# Designing a minibinder against a DUF370 domain-containing protein

An aspartate sits in a short loop between two strands of the DUF370 domain-containing protein from Bacillota, its negative charge bordering a largely hydrophobic surface. This site was the target of a helical minibinder of 72 residues. All structures and binding effects described here were computed, and none was measured.

Target sequence: MFLHLGNDKLVPLREVIALFDLTETNAALNNDFLQMAKEAGFMIELTDEPVSCVITDKTIYLSPVSCGTLKARAEKRSWGM

Starting binder sequence: PSEFHAFAFERREELLAWLREHASEEERREAMEEFRRLFREAEGDPEKEMEVFKALVDFREAWREVRRELAQ

The two are predicted to dock like this:
Amino acid sequence: MFLHLGNDKLVPLREVIALFDLTETNAALNNDFLQMAKEAGFMIELTDEPVSCVITDKTIYLSPVSCGTLKARAEKRSWGM
Amino acid sequence: PSEFHAFAFERREELLAWLREHASEEERREAMEEFRRLFREAEGDPEKEMEVFKALVDFREAWREVRRELAQ
Repeated sequence: MFLHLGNDKLVPLREVIALFDLTETNAALNNDFLQMAKEAGFMIELTDEPVSCVITDKTIYLSPVSCGTLKARAEKRSWGM
Repeated sequence: PSEFHAFAFERREELLAWLREHASEEERREAMEEFRRLFREAEGDPEKEMEVFKALVDFREAWREVRRELAQ
């Protein structure tokens, strides 16, 4: 019941709230969102070049794993439960 | 009202007042399920996704503030 975010990070799947694709959204909007999360102290950067953002109950993760891959992983595990 | 509704609060003070009366872990869990639903409904609409995200951040900050007050 865990989602692998890359860089050896696992989070409980039940704590995942949303997945954002950082490669397809407006760059200015992404920058505002990421800056707000950084200043609030809620963010962990798993990589220098993230392609997705994972929002959990406690923390926001910047992940090197694509949003599509993370969605597929999450859906497969949800169906198995 | 005992139910959490993410956009029912016009100001931060209203959210804080509600949380002072409803700050249980069960209610936090229910609020997170509400946010999960809202993000699903906003999928594909970046402006709505940002609005839901801002509401989640506001909720988490207010939650932390109220829990800190209650721990005094």

In the starting model, the binder's second helix placed Arg28 and Met32 against that aspartate, Asp57, with Arg36 and Phe39 farther along the site. Its third helix laid Met50 and Phe53 against target Phe33, and Arg60 and Arg64 against target Phe42. Each candidate carried mutations in the binder and was compared with the baseline, the best design up to that point.

## The strand surface and its edges

The first candidate, F39I+L56Y+R60Y, was predicted to destabilize the complex severely. Binder Phe39 had packed against target Ile17, Ala18 and Phe20, while Leu56 grazed target Ile55. Binder Arg60 had rested on target Phe42 and Lys58 and hydrogen-bonded to the backbone of Thr56 and Asp57. No reliable binding arrangement emerged for the candidate, and the loss could not be assigned to any one mutation.

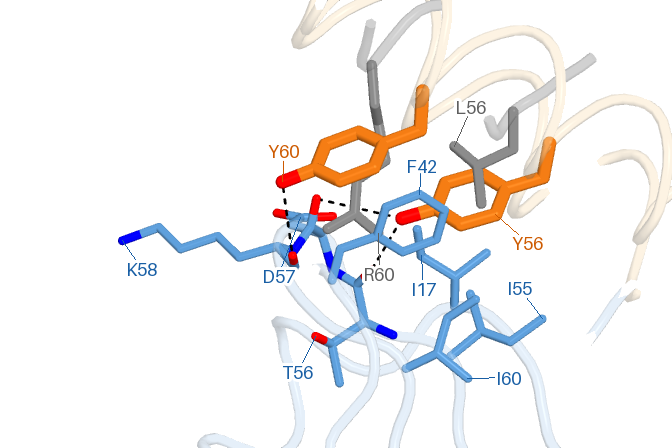
R60Y and L56Y near target Phe42, Ile55 and Asp57, with old side chains in gray, new ones in orange and target residues in blue. In every panel, a dashed line is a polar contact in that particular model; a bond that most other predictions lack is treated as absent in the text.

For R36V+F39V+E43D, the prediction was also a large destabilization. Binder Arg36 had donated hydrogen bonds to the backbone of target Arg14 and Val16, and Glu43 had formed a salt bridge with target Lys71. Valine can offer neither arginine's hydrogen bonds nor phenylalanine's broad face, and aspartate has less reach than glutamate. Any of these could have mattered, but the candidate's placement was too uncertain to tell.

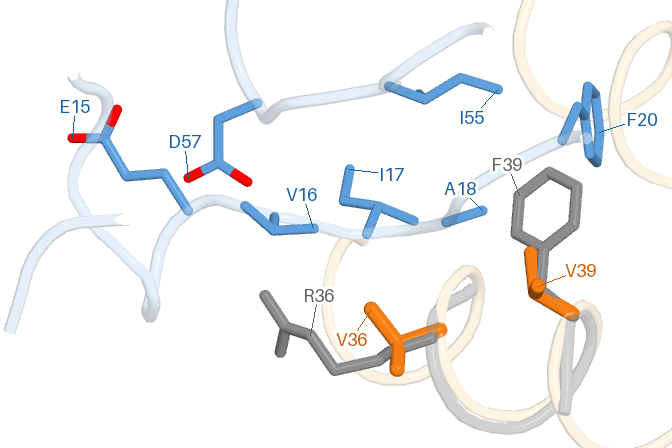
R36V and F39V near target Val16, Ile17 and Phe20, with the candidate laid onto the baseline pose.

R36Q+F39L+E61S was predicted to destabilize the complex. Glutamine kept hydrogen-bonding groups at binder position 36, and leucine kept position 39 hydrophobic, while serine replaced a glutamate that only brushed target Ala40 and Phe42. Keeping the general character of two side chains apparently did not suffice, although the model again gave no dependable contacts.

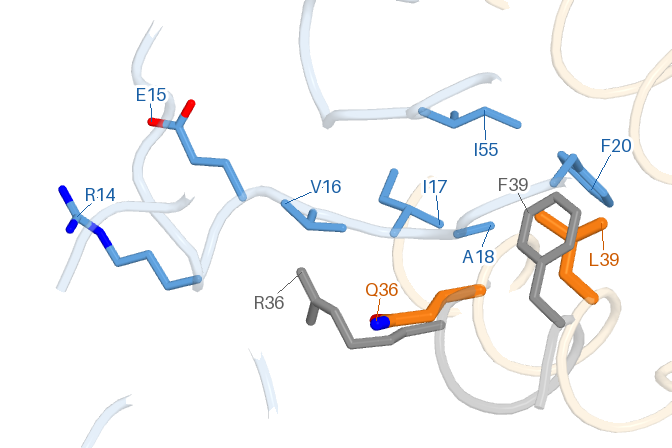
R36Q and F39L beside target Arg14, Val16, Ile17 and Phe20.

## Around the Asp57 loop and Phe42

The single mutation R60W was predicted to stabilize the complex. The tryptophan kept arginine's packing against target Phe42 and Lys58 and extended it to Ile55, Asp57, Thr59 and Ile60. The hydrogen bond to the Thr56 backbone disappeared, but that to Asp57 remained. An indole ring combines a broad nonpolar surface with a hydrogen-bond donor, which plausibly suited this mixture of hydrophobic side chains and accessible backbone. The candidate became the baseline.

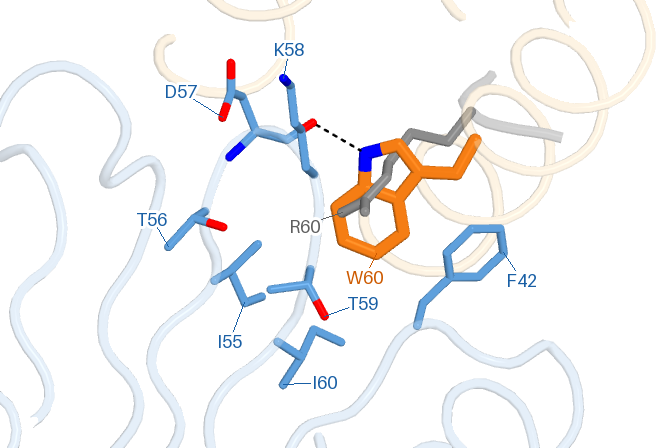
R60W among target Phe42 and the residues from Ile55 to Ile60.

A steep loss of stability was predicted for F39L+K54F. In the baseline, binder Phe39 lay against target Ile17, Ala18, Phe20 and Ile55, and Lys54 against target Phe33. The candidate could not be placed with confidence. Leucine may have covered the strands poorly, or the new ring may have crowded the target helix.

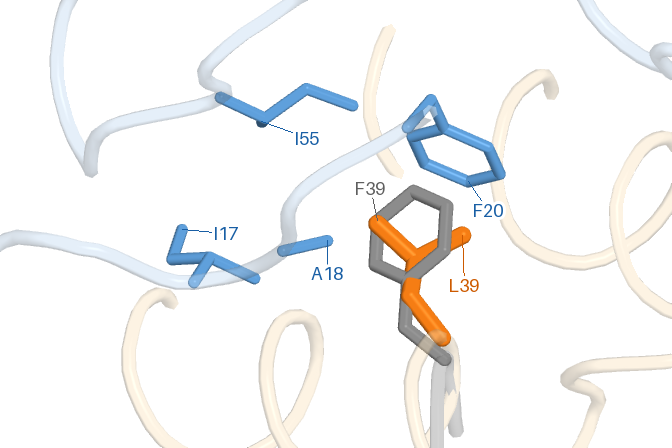
F39L near target Ile17, Ala18, Phe20 and Ile55, with the candidate laid onto the baseline pose.

W60V was predicted to destabilize the complex greatly. The tryptophan's contacts with target Phe42 and the Asp57 loop gave way to a model with no trustworthy binding mode. Because this mutation stood alone, it suggested that hydrophobicity was not enough at position 60: short, branched valine probably lacked the necessary reach.

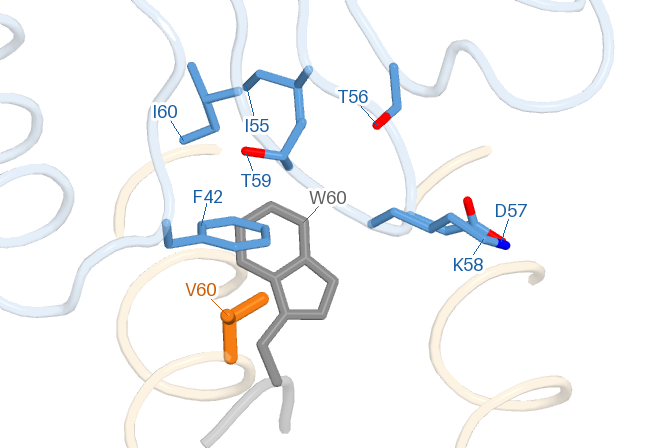
W60V beside target Phe42, Ile55, Asp57 and Lys58.

With W60M, predicted stability was essentially unchanged. Methionine packed only against target Phe42 and Lys58 and made no backbone hydrogen bond. Elsewhere, binder Met50 gained contact with target Ala28, and Arg28 lost a salt bridge to target Asp57. A long, uncharged side chain thus seemed adequate even without the hydrogen bond. The baseline kept its tryptophan.

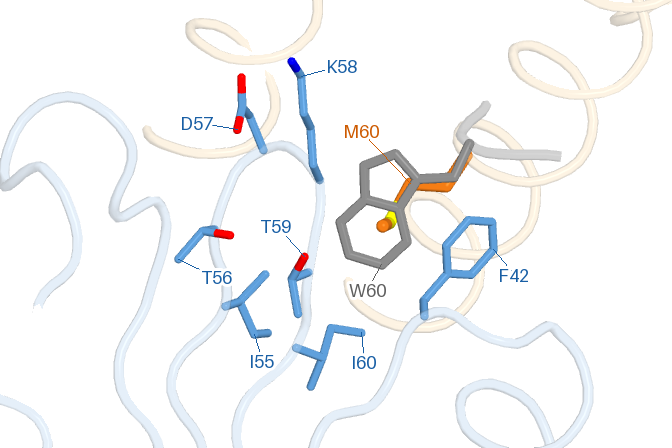
W60M beside target Phe42 and the loop containing Asp57 and Lys58.

## The third helix and the neighboring strand contacts

F53L+E61K was predicted to stabilize the complex. Like the phenylalanine, binder Leu53 touched target Leu29, Phe33 and Ile55, but it exchanged Met36, Ala37 and Ile60 for Phe20 and Ala28. Binder Val57 now reached target Phe33, while Trp60 lost contact with Ile55. Lys61 packed against target Phe42, as the glutamate had. The smaller leucine may have let the helix settle differently, although the charge reversal could also have contributed. Both mutations were carried forward.

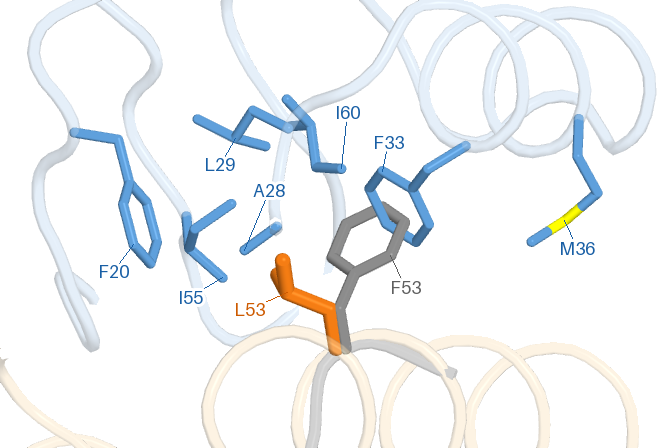
F53L among target Phe20, Ala28, Leu29, Phe33 and Ile55.

The combination M50A+W60R brought a large predicted destabilization. Alanine kept contact with target Phe33 but lost methionine's contact with Ala28. Arginine recovered its original backbone hydrogen bonds to target Thr56 and Asp57, but packed only against Phe42 and Lys58. Binder Lys61 gained contact with target Ala40. Reduced nonpolar coverage at both positions was a likely cause, consistent with the earlier preference for tryptophan over arginine.

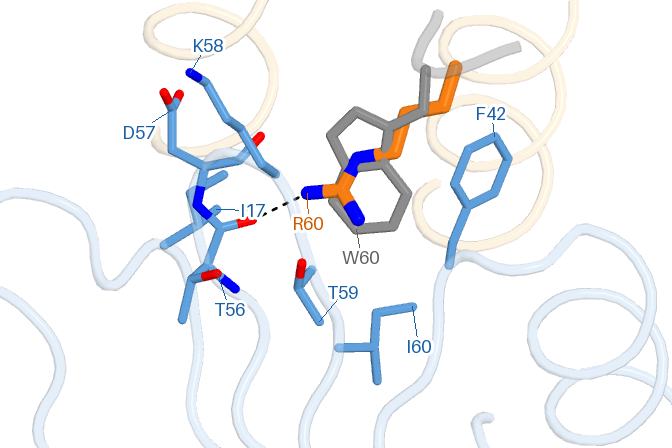
W60R near target Phe42, Thr56, Asp57 and Lys58.

F39P+K61L was predicted to leave the complex far less stable. It removed the binder's ring from target Ile17, Ala18, Phe20 and Ile55 and changed the side chain beside target Phe42. No convincing pose was found. Proline lacks the backbone amide hydrogen that a helix uses, so distortion of the second helix was plausible, though the leucine's effect remained unknown.

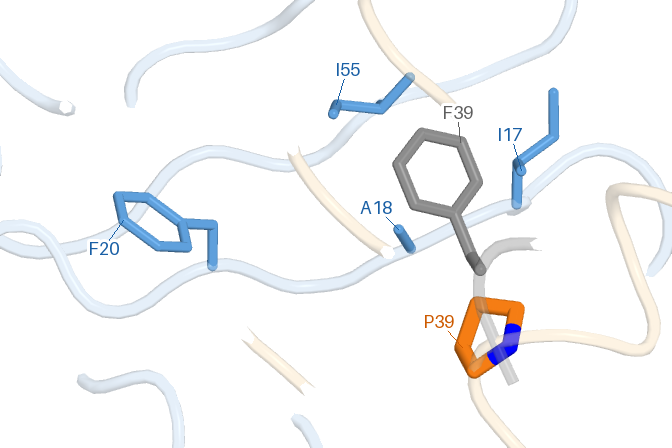
F39P facing target Ile17, Ala18, Phe20 and Ile55.

On its own, K61P was predicted to destabilize the complex sharply. Proline still packed against target Phe42, as lysine had, so the contacts did not explain the result. Strain in the third helix, immediately beside binder Trp60, was a reasonable inference.

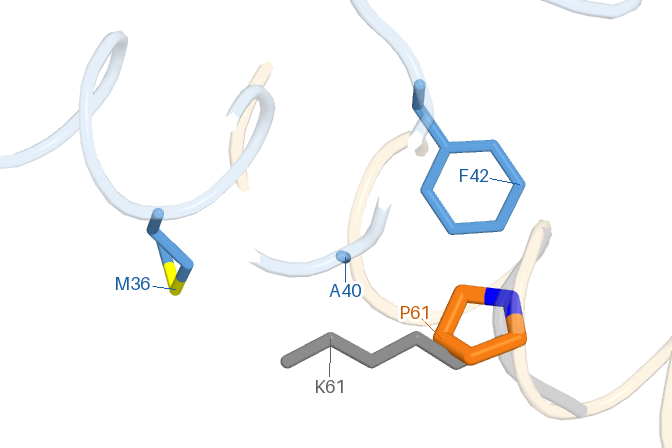
K61P near target Met36, Ala40 and Phe42.

## Polar contacts and the rim near Phe20

Under R28S+R36N+E49D, the complex was predicted to be greatly destabilized. Binder Arg28 had formed a salt bridge with target Asp57, Arg36 had bonded to the backbone of target Arg14 and Val16, and Glu49 had packed against target Phe20. All the replacements were polar but shorter, and both arginine charges were removed. Lost reach or charge may have been responsible, but the candidate's position on the target was unresolved.

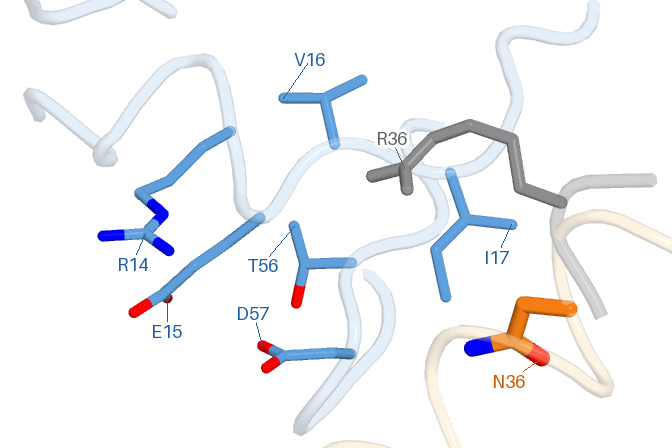
R36N near target Arg14, Val16 and Asp57, with the candidate laid onto the baseline pose.

The candidate S2P+R11S+E49Q was predicted to stabilize the complex. Binder positions 2 and 11, both in loops, made no lasting target contact before or after. Gln49 gave up glutamate's packing against target Phe20 and merely skimmed Ala28. Meanwhile, the salt bridge to target Asp57 passed from binder Arg28 to Arg36, which also traded its hydrogen bond to Val16 for packing. Binder Pro46 gained contact with target Ala27.

Removing a charge beside a hydrophobic surface may have helped, as may changes within the binder's loops, but no mutation was isolated. All three entered the baseline.

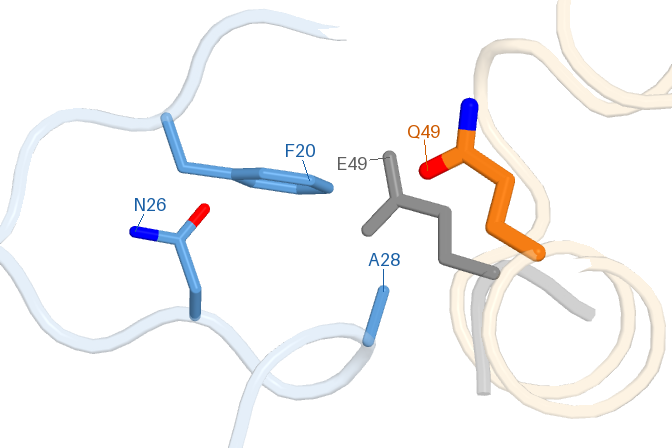
E49Q near target Phe20, Asn26 and Ala28.

## The Leu29 patch and the approach to Asp57

M50G was predicted to destabilize the complex. Methionine had packed against target Ala28, Leu29 and Phe33, whereas glycine hardly reached the latter two. Binder Arg36 also lost its salt bridge to target Asp57 and its packing against Val16 and Ile17, although it regained a hydrogen bond and other contacts formed nearby. Glycine probably left the hydrophobic patch uncovered and may also have loosened the helix.

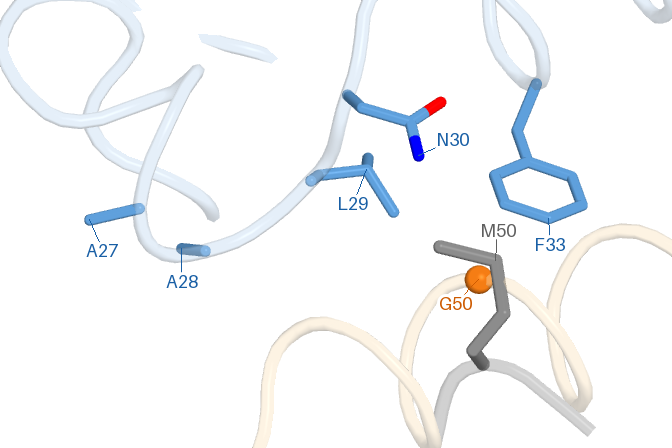
M50G facing target Ala28, Leu29 and Phe33.

For R28F+R40A+M50G, the predicted destabilization was large. Binder Phe28 packed against target Asp57 but could not supply arginine's hydrogen bond to its backbone. Gly50 made only glancing contact with target Ala28, and binder Pro46 came away from target Ala27 and Ala28. Position 40 had no consistent target contact in either form. The loss exceeded that of M50G alone, implicating R28F, R40A or both.

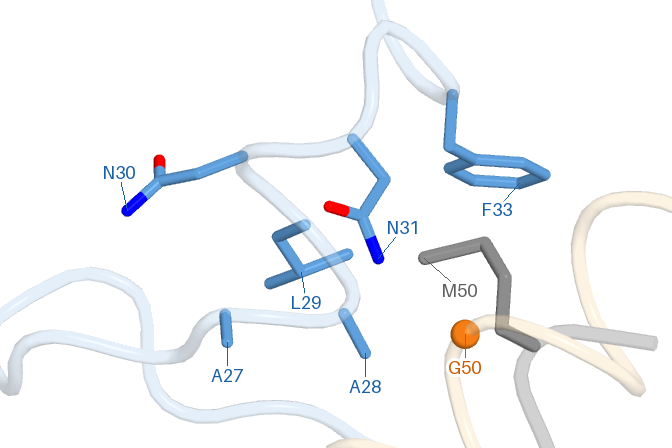
M50G near target Ala27, Ala28, Leu29 and Phe33.

R28K+M50T was predicted to make the complex less stable. Lysine retained the positive charge but lost the backbone hydrogen bond, only brushing target Asp57 and Lys58. Threonine made slight contact with target Ala27 and Ala28 in place of methionine's packing across the patch. Both replacements appeared to fall short of their partners, though their effects could not be separated.

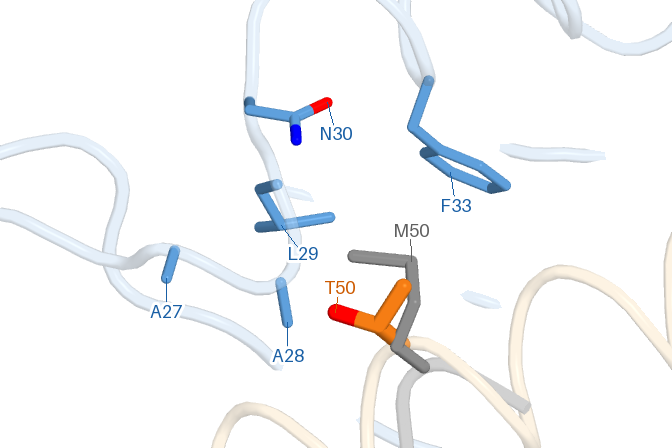
M50T beside target Ala27, Ala28, Leu29 and Phe33.

The pair R28F+K48R was predicted to destabilize the complex strongly. Phenylalanine packed against target Asp57 and Lys58, removing arginine's like-charge approach to Lys58 but also its backbone hydrogen bond. Binder Pro46 again lost target Ala27 and Ala28. Neither residue at binder position 48 held a contact with the target, so a nonpolar ring against the charged loop was the likelier cause.

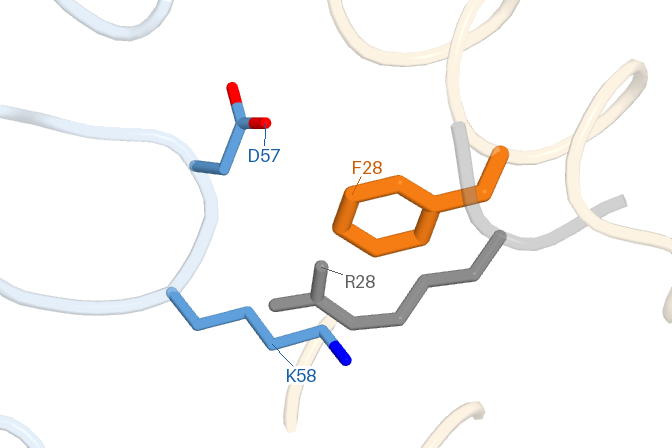
R28F beside target Asp57 and Lys58.

Finally, F39M+W60V produced a large predicted destabilization. Binder Met39 retained target Ala18 but lost Ile17 and Phe20, while Val60 retained only target Phe42. The binder shifted, and its Arg36 lost the salt bridge to target Asp57. Since W60V alone had caused a large predicted loss in an earlier baseline, the methionine's share was uncertain.

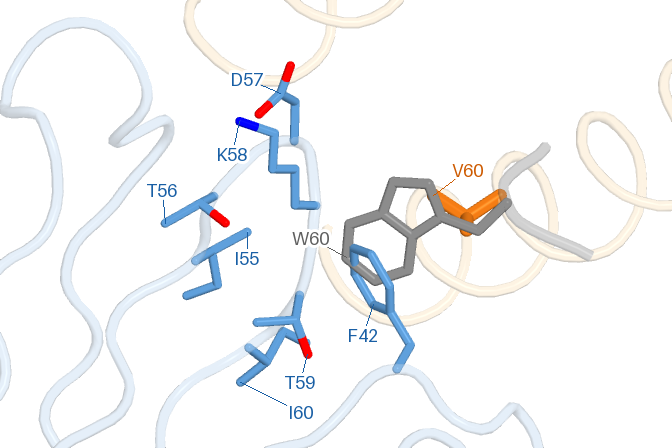
W60V near target Phe42, Asp57, Lys58 and Ile60.

## The complete interface

The best design carried S2P+R11S+E49Q+F53L+R60W+E61K. Its complex was predicted to be far more stable than the starting one, and its interface was modelled with confidence.

Final binder sequence: PPEFHAFAFESREELLAWLREHASEEERREAMEEFRRLFREAEGDPEKQMEVLKALVDFWKAWREVRRELAQ

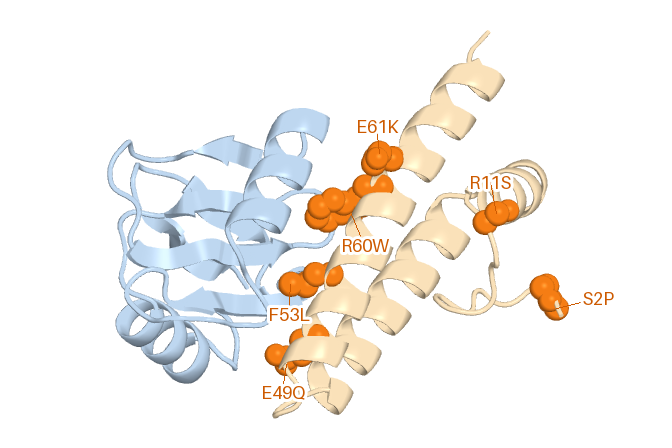
The whole final complex, with the target in pale blue, the binder in pale orange and side chains that differ from the start as orange spheres.

The predictions favored a long or broad, uncharged side chain at binder position 60, against target Phe42 and the Asp57 loop. Tryptophan and methionine both served, arginine did less well, and valine did much worse. At position 50, they favored methionine's hydrophobic reach across target Ala28, Leu29 and Phe33. Leu53 covered target Phe20, Phe33 and Ile55, with Lys61 beside Ala40 and Phe42, although these two were introduced only as a pair.

On the second helix, the predictions favored keeping the Phe39 ring against target Ile17, Ala18 and Phe20. They also favored the long hydrogen-bond donors Arg28 and Arg36, which engaged the target's backbone and the charge of Asp57. Every candidate that replaced one of these three fared worse, but always with other mutations present, so their individual importance was less certain.

Overall, the predictions favored hydrophobic coverage edged by arginines. They disfavored short side chains at positions 50 and 60, proline within the contacting helices, as at position 61, and probably a nonpolar ring at position 28 against the charged loop.